Student: The target is an HTH araC/xylS-type domain-containing protein from an Acidobacteriota bacterium. Its largely helical site mixes greasy side chains, which favour burial, with charges and backbone groups, which need polar partners once water is displaced. How can a nanobody satisfy both?

The target sequence is: MDRRIHTAISLIERQLHAELSLEEIARAVNLSPSRFCHLFKAAMGLPPAQYFKALRLSQAKKLLETSMLNIKQIMSRVGIKDKSHFSREFKRAYGLTPKQYRASYPLERAGEQAVSAAVAATANK

The starting nanobody is: DVQLQESGGGLVQAGGSLRLSCAASGSIVSIFIVGWWRQAPGKEREFVARIESDGRTSLADSVKGRFTISIDSAENTLALQMNRLKPEDTAVYYCFALDWRAYWGQGTQVTVSS

Tutor: All structures and binding changes here are computed predictions, not laboratory measurements. Numbering runs sequentially along each chain, without an antibody scheme.

At the start, binder F32 in CDR1 rests against target A54, L57, A93 and Y94. CDR2 hydrogen-bonds to the target backbone at G45 and A93, while CDR3 reaches target E13, M44 and the helical stretch from Y51 to K62. In the binder's framework, W37 meets target A43 and M44, F47 lies on target G45, and E44 bonds to the backbone of target D2.

Student: After F96->L, does binding to the target go down?

Tutor: Yes, it is predicted to go down. In CDR3, F96 lies against target M44, whereas leucine finds no lasting contact. Aromatic rings pair well with methionine, and the smaller leucine probably cannot fill the same space. The starting design remains the template, meaning the best design so far, on which each trial builds.

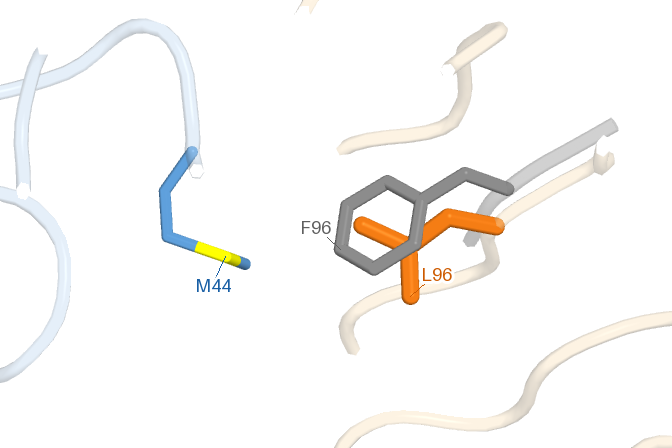
F96->L beside target M44, with the old side chain in gray, the new one in orange and target residues in blue. In every panel, a dashed line is a polar contact in that particular model; the text counts only contacts that most of the models share.

Student: Would you keep the R56->H/F96->I variant or drop it?

Tutor: Drop it; predicted binding suffers greatly. Binder R56 in CDR2 has no stable target contact, while F96 has M44. The variant cannot be placed reliably, so its contacts are unknown. Losing the ring again is a plausible cause, but this trial does not separate the edits.

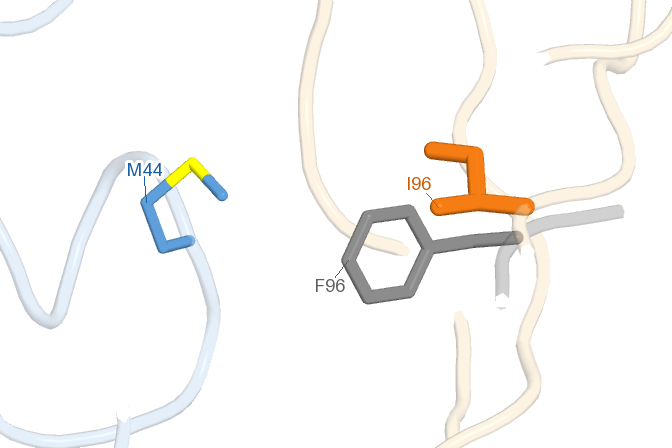
The F96->I edit beside target M44.

Student: Suppose W100->Y were present. Would this be a poorer binder?

Tutor: No, it is predicted to be about as good, and the template stays. Both rings lean on target Q59 and K62 from CDR3, although tyrosine lacks the backbone hydrogen bond to Q59. Tryptophan in particular seems unnecessary here.

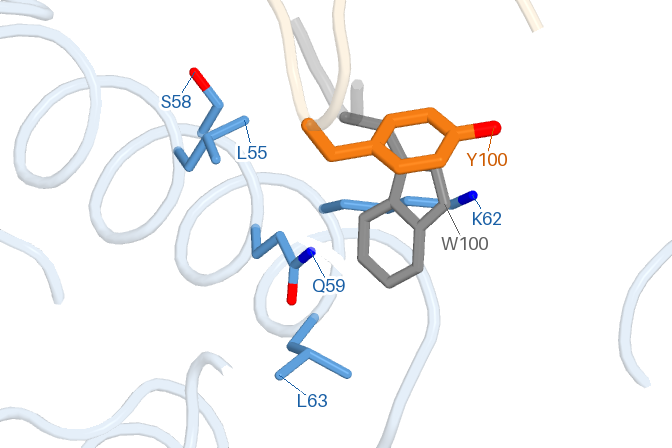
W100->Y with target Q59, K62 and their neighbours.

Student: How would you characterise the effect of I33->R/R50->K?

Tutor: Very unfavourable: modelled binding suffers badly. In the template, I33 in CDR1 grazes target L46 and A54, and R50 in CDR2 hydrogen-bonds to the backbone of target G45. No trustworthy arrangement emerges for the variant. Arginine may bring charge into a nonpolar spot, or lysine may fail to reproduce the bond, or both.

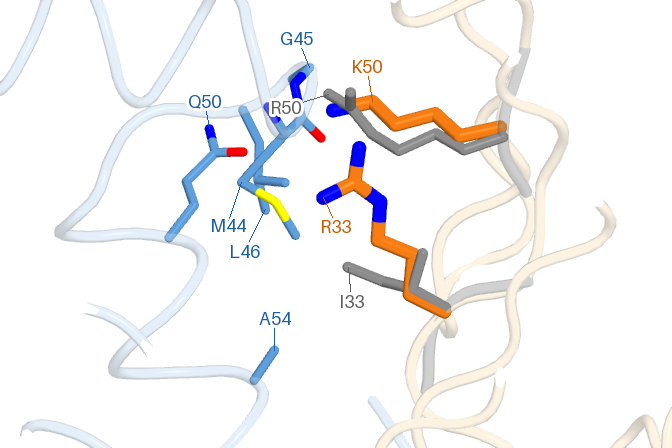
I33->R/R50->K laid onto the template's pose, near target G45, L46 and A54.

Student: After L98->D/A102->K, does binding go down?

Tutor: Yes, the prediction falls steeply. In CDR3, L98 nestles against target Y51 and A54, and the backbone of A102 bonds to target E13. The variant has no dependable placement. Burying aspartate where leucine sits is likely to be costly, and lysine may be too long despite the nearby glutamate, but neither edit is tested alone.

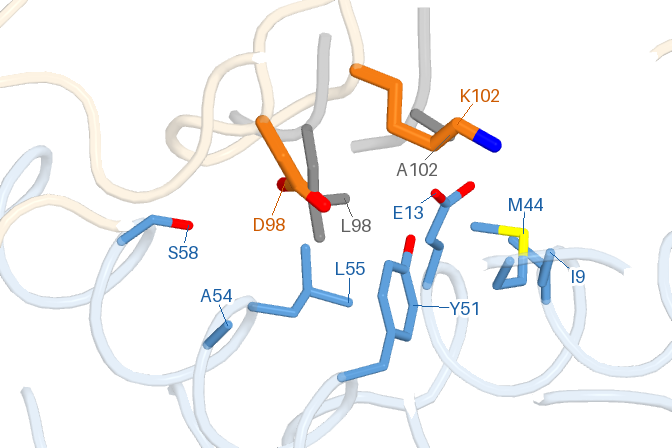
L98->D/A102->K with target residues including E13, Y51 and A54.

Student: Would you keep S53->Y or drop it?

Tutor: Drop it; computed binding suffers. S53 in CDR2 hydrogen-bonds to the backbone of target A93. Tyrosine instead lies against target R92 and A93, and binder E44 loses its bond to target D2. The added surface apparently does not repay the loss of a short, well-placed hydroxyl.

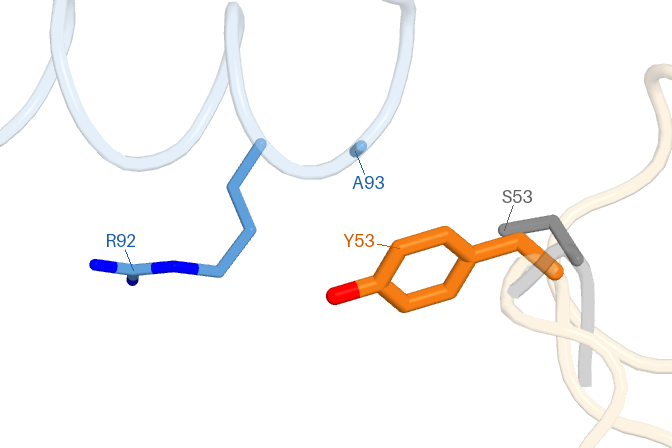
S53->Y near target R92 and A93, with the old binder laid onto the new pose.

Student: Suppose R101->H were present. Would binding be poorer?

Tutor: No, it is expected to be much the same, so the template keeps arginine. R101 in CDR3 only brushes target E13 and L55. Histidine gains a hydrogen bond to E13, while binder E44 loses its bond to target D2. These changes may offset each other.

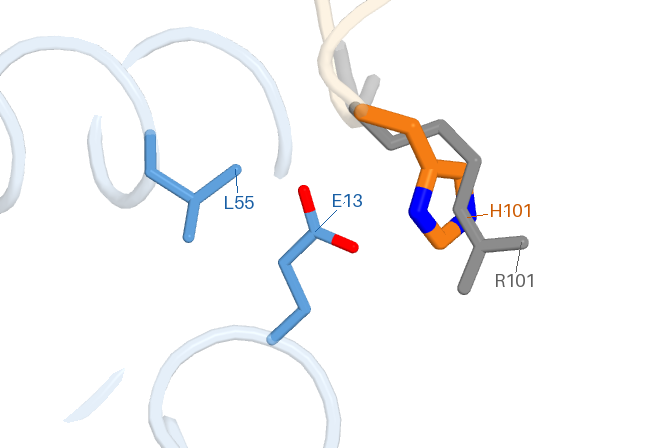
R101->H beside target E13 and L55.

Student: Characterise the effect of A102->S on binding.

Tutor: Favourable: predicted binding improves, and this becomes the template. Serine retains the backbone hydrogen bond to target E13 and adds one through its side chain. A small hydroxyl suits a carboxylate, offering a donor with little extra bulk. Elsewhere, binder S53 now touches target Y94.

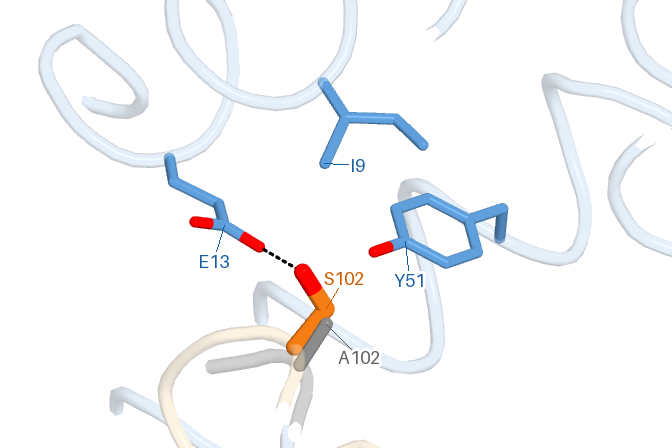
A102->S with target I9, E13 and Y51.

Student: After R50->T on this template, does binding go down?

Tutor: Yes, it is predicted to drop sharply. Arginine's bond to the backbone of target G45 disappears, and threonine holds no stable contact. Binder S53 also leaves target Y94. Threonine can donate a hydrogen bond, but is presumably too short to span this gap.

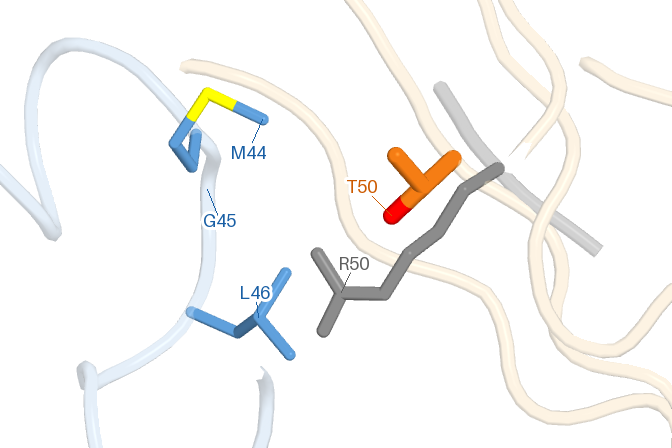
R50->T beside target M44, G45 and L46.

Student: Would you keep or drop R50->E/S102->N?

Tutor: Drop it; modelled binding suffers severely. The template's R50 and S102 bond to target G45 and E13 respectively, but the variant's position is too uncertain to assign contacts. Glutamate cannot donate to a backbone carbonyl as arginine can, which offers one explanation. The larger asparagine could also contribute.

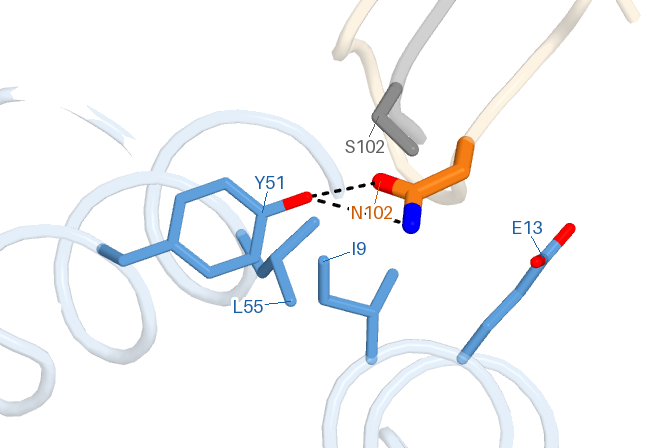
The S102->N edit with target I9, E13, Y51 and L55.

Student: Suppose S53->F/W100->T were present. Would the nanobody bind more poorly?

Tutor: Yes, more poorly in the prediction. Threonine preserves tryptophan's backbone bond to target Q59 and its contact with Q59 and K62. Phenylalanine trades serine's bond to target A93 and contact with Y94 for packing against R92 and A93. The resemblance to S53->Y casts suspicion on binder position 53, without proving it responsible.

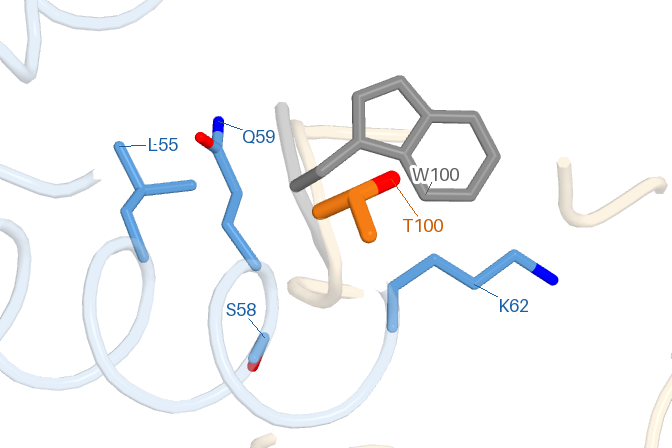
The W100->T edit with target L55, S58, Q59 and K62.

Student: What is the effect of L98->V on binding?

Tutor: Strongly unfavourable: computed binding is far weaker. Leucine contacts target Y51 and A54, while valine contacts Y51 and L55, and binder S53 loses target Y94. Being hydrophobic is evidently not enough. Valine is shorter and branches closer to the backbone, which may spoil the fit.

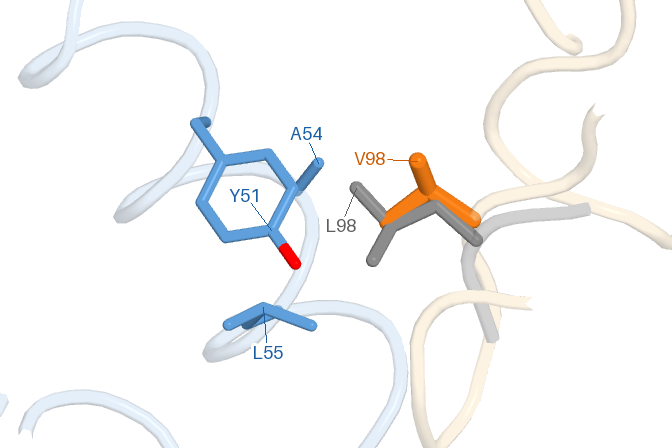
L98->V with target Y51, A54 and L55.

Student: After I33->V, does binding go down?

Tutor: Yes, it is predicted to go down a long way. Isoleucine's faint contact with target L46 and A54 vanishes with valine, and binder F32 and S53 both lose target Y94. That is a large response to removing one carbon, suggesting that bulk here helps seat the surrounding loops.

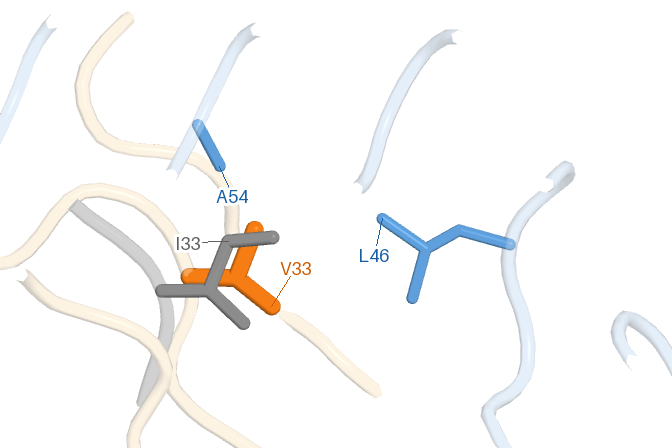
I33->V beside target L46 and A54.

Student: Would you keep the S102->V variant or drop it?

Tutor: Drop it; expected binding suffers heavily. Valine gives up serine's hydrogen bonds to target E13 and settles against target M44 and Y51. Binder W37 gains contact with target G45 but loses its bond to A43, and binder F32 and S53 lose target Y94. A branched, nonpolar group here seems to disturb the wider interface.

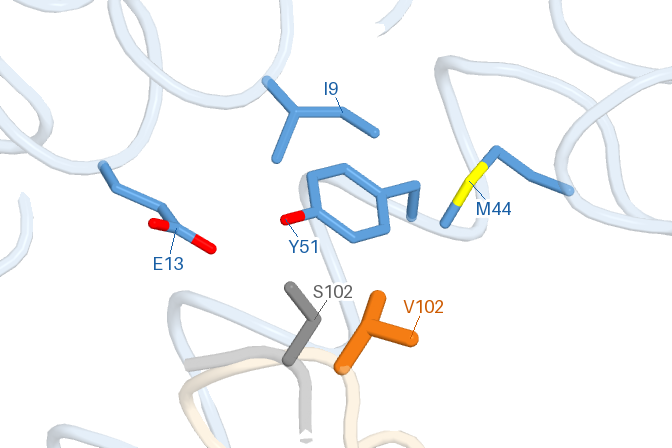
S102->V with target I9, E13, M44 and Y51.

Student: Suppose I33->F were present. Would this become a poorer binder?

Tutor: No, a better one by prediction, and it becomes the template. Phenylalanine packs against target L46 and A54, which isoleucine merely skims. CDR3 gains too: binder L98 reaches target L55, D99 forms a salt bridge with target K62, and W100 meets target L63. Together with the valine result, this suggests a nonpolar space that rewards fuller occupation.

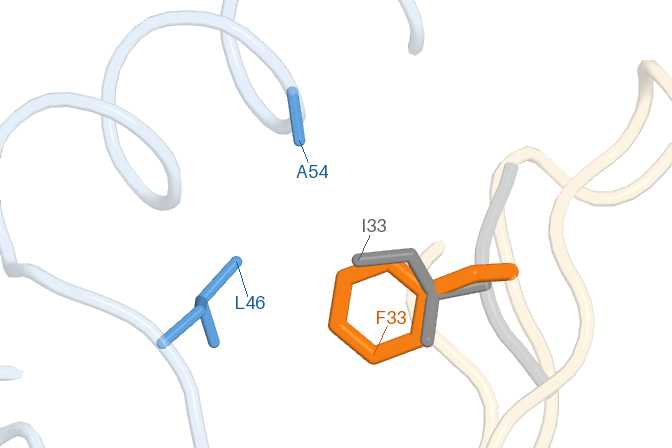
I33->F beside target L46 and A54.

Student: Characterise the effect of D54->N/W100->G.

Tutor: Favourable: modelled binding improves, and both edits enter the template. In CDR2, binder residue 54 only grazes target R92 and A93 before and after. Glycine gives up tryptophan's packing against target Q59, K62 and L63, but its backbone bonds to target S58 as well as Q59. Its flexibility may let the loop fit the helix better, though removing the aspartate's charge could also matter.

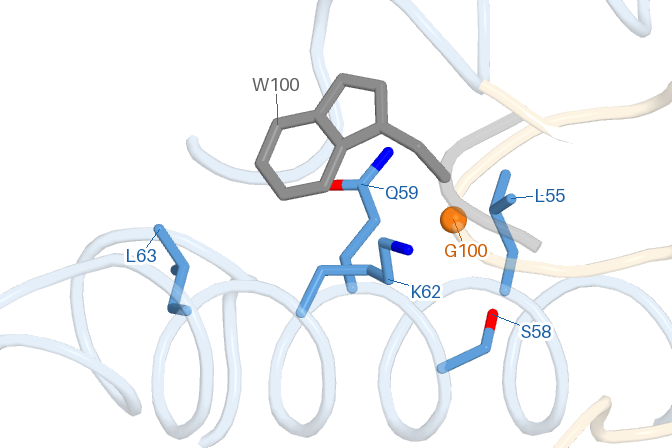
The W100->G edit with target S58, Q59, K62 and their neighbours.

Student: After L98->I/D99->E, does binding go down?

Tutor: Yes, predicted binding falls greatly. Isoleucine retains leucine's partners, target Y51, A54 and L55. In this template D99 forms salt bridges with target K61 and K62, whereas glutamate keeps only K61. Binder F33 also shifts from target Y51 to A54. The lost bridge could matter, as could the early branching that isoleucine shares with valine.

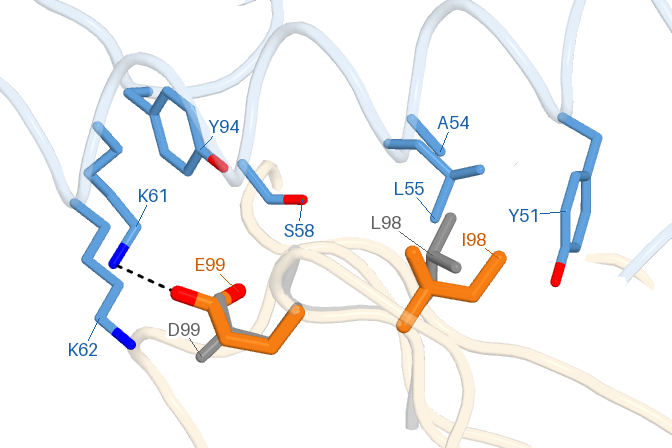
L98->I/D99->E with target residues including Y51, A54, L55, K61 and K62.

Student: Would you keep G100->Y/R101->K or drop it?

Tutor: Drop it; computed binding suffers. Tyrosine rests on target Q59 and K62 and keeps the backbone bond to Q59, but loses glycine's bond to S58. R101 lies against target E13 in this template, while lysine only skims E13 and L55. Binder D99 exchanges its salt bridges for a backbone bond to target S58. That may be a poor trade, and either edit could cause it.

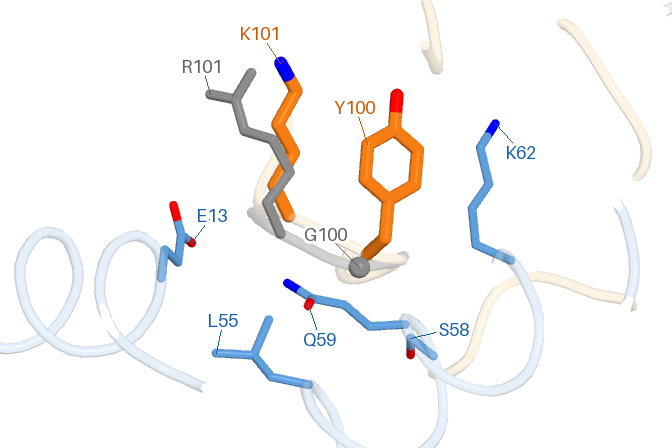
G100->Y/R101->K with target E13, L55, S58, Q59 and K62.

Student: Suppose S53->Y were present in the current template. Would it be a poorer binder?

Tutor: Yes, it is predicted to be poorer, so serine stays. Tyrosine again lies against target R92 and A93, sacrificing the bond to the A93 backbone and, this time, contact with target Y94. The same result in different templates supports a preference for the small hydrogen-bonding side chain.

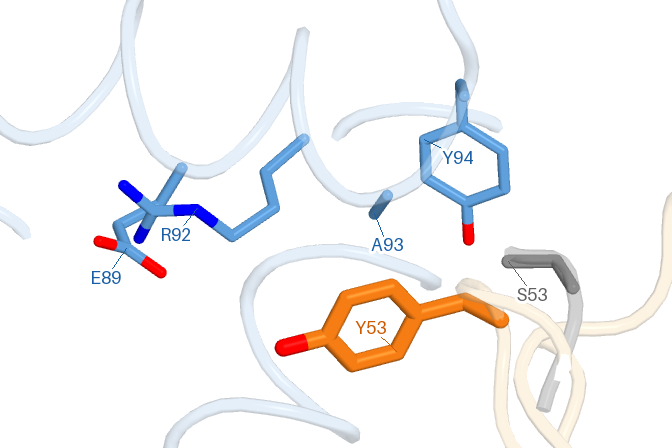
S53->Y with target E89, R92, A93 and Y94.

Student: Which design comes out best overall?

Tutor: The one carrying I33->F/D54->N/W100->G/A102->S. It is predicted to bind far better than the start, and its interface is modelled with confidence.

Its sequence is: DVQLQESGGGLVQAGGSLRLSCAASGSIVSIFFVGWWRQAPGKEREFVARIESNGRTSLADSVKGRFTISIDSAENTLALQMNRLKPEDTAVYYCFALDGRSYWGQGTQVTVSS

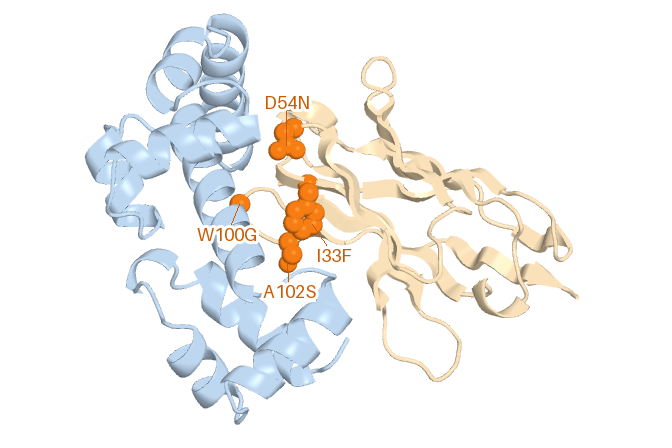
The whole final complex, with the target in pale blue, the binder in pale orange and side chains that differ from the start as orange spheres.

Student: What does this target want from a binder?

Tutor: The predictions favour closely fitted nonpolar groups across the site: binder F32 against target A54, L57, A93 and Y94, F33 against target L46 and Y51, F96 against target M44, and L98 against target Y51, A54 and L55. F32 and the framework contacts, including W37, are never edited, so their importance is inferred from the structures alone.

Around these, they favour polar groups with suitable reach: a long donor, R50, for the backbone of target G45, and small hydroxyls, S53 and S102, for the target's A93 backbone and E13. Binder D99 pairs with target K61 and K62, and G100 offers its backbone to target S58 and Q59, although the evidence for both choices comes from paired edits.

They disfavour shrinking binder positions 33, 50, 96 or 98, placing an aromatic ring at 53, or putting valine at 102. Added nonpolar bulk is predicted to help where it fills a greasy space, and to hurt where it displaces a well-placed hydrogen bond.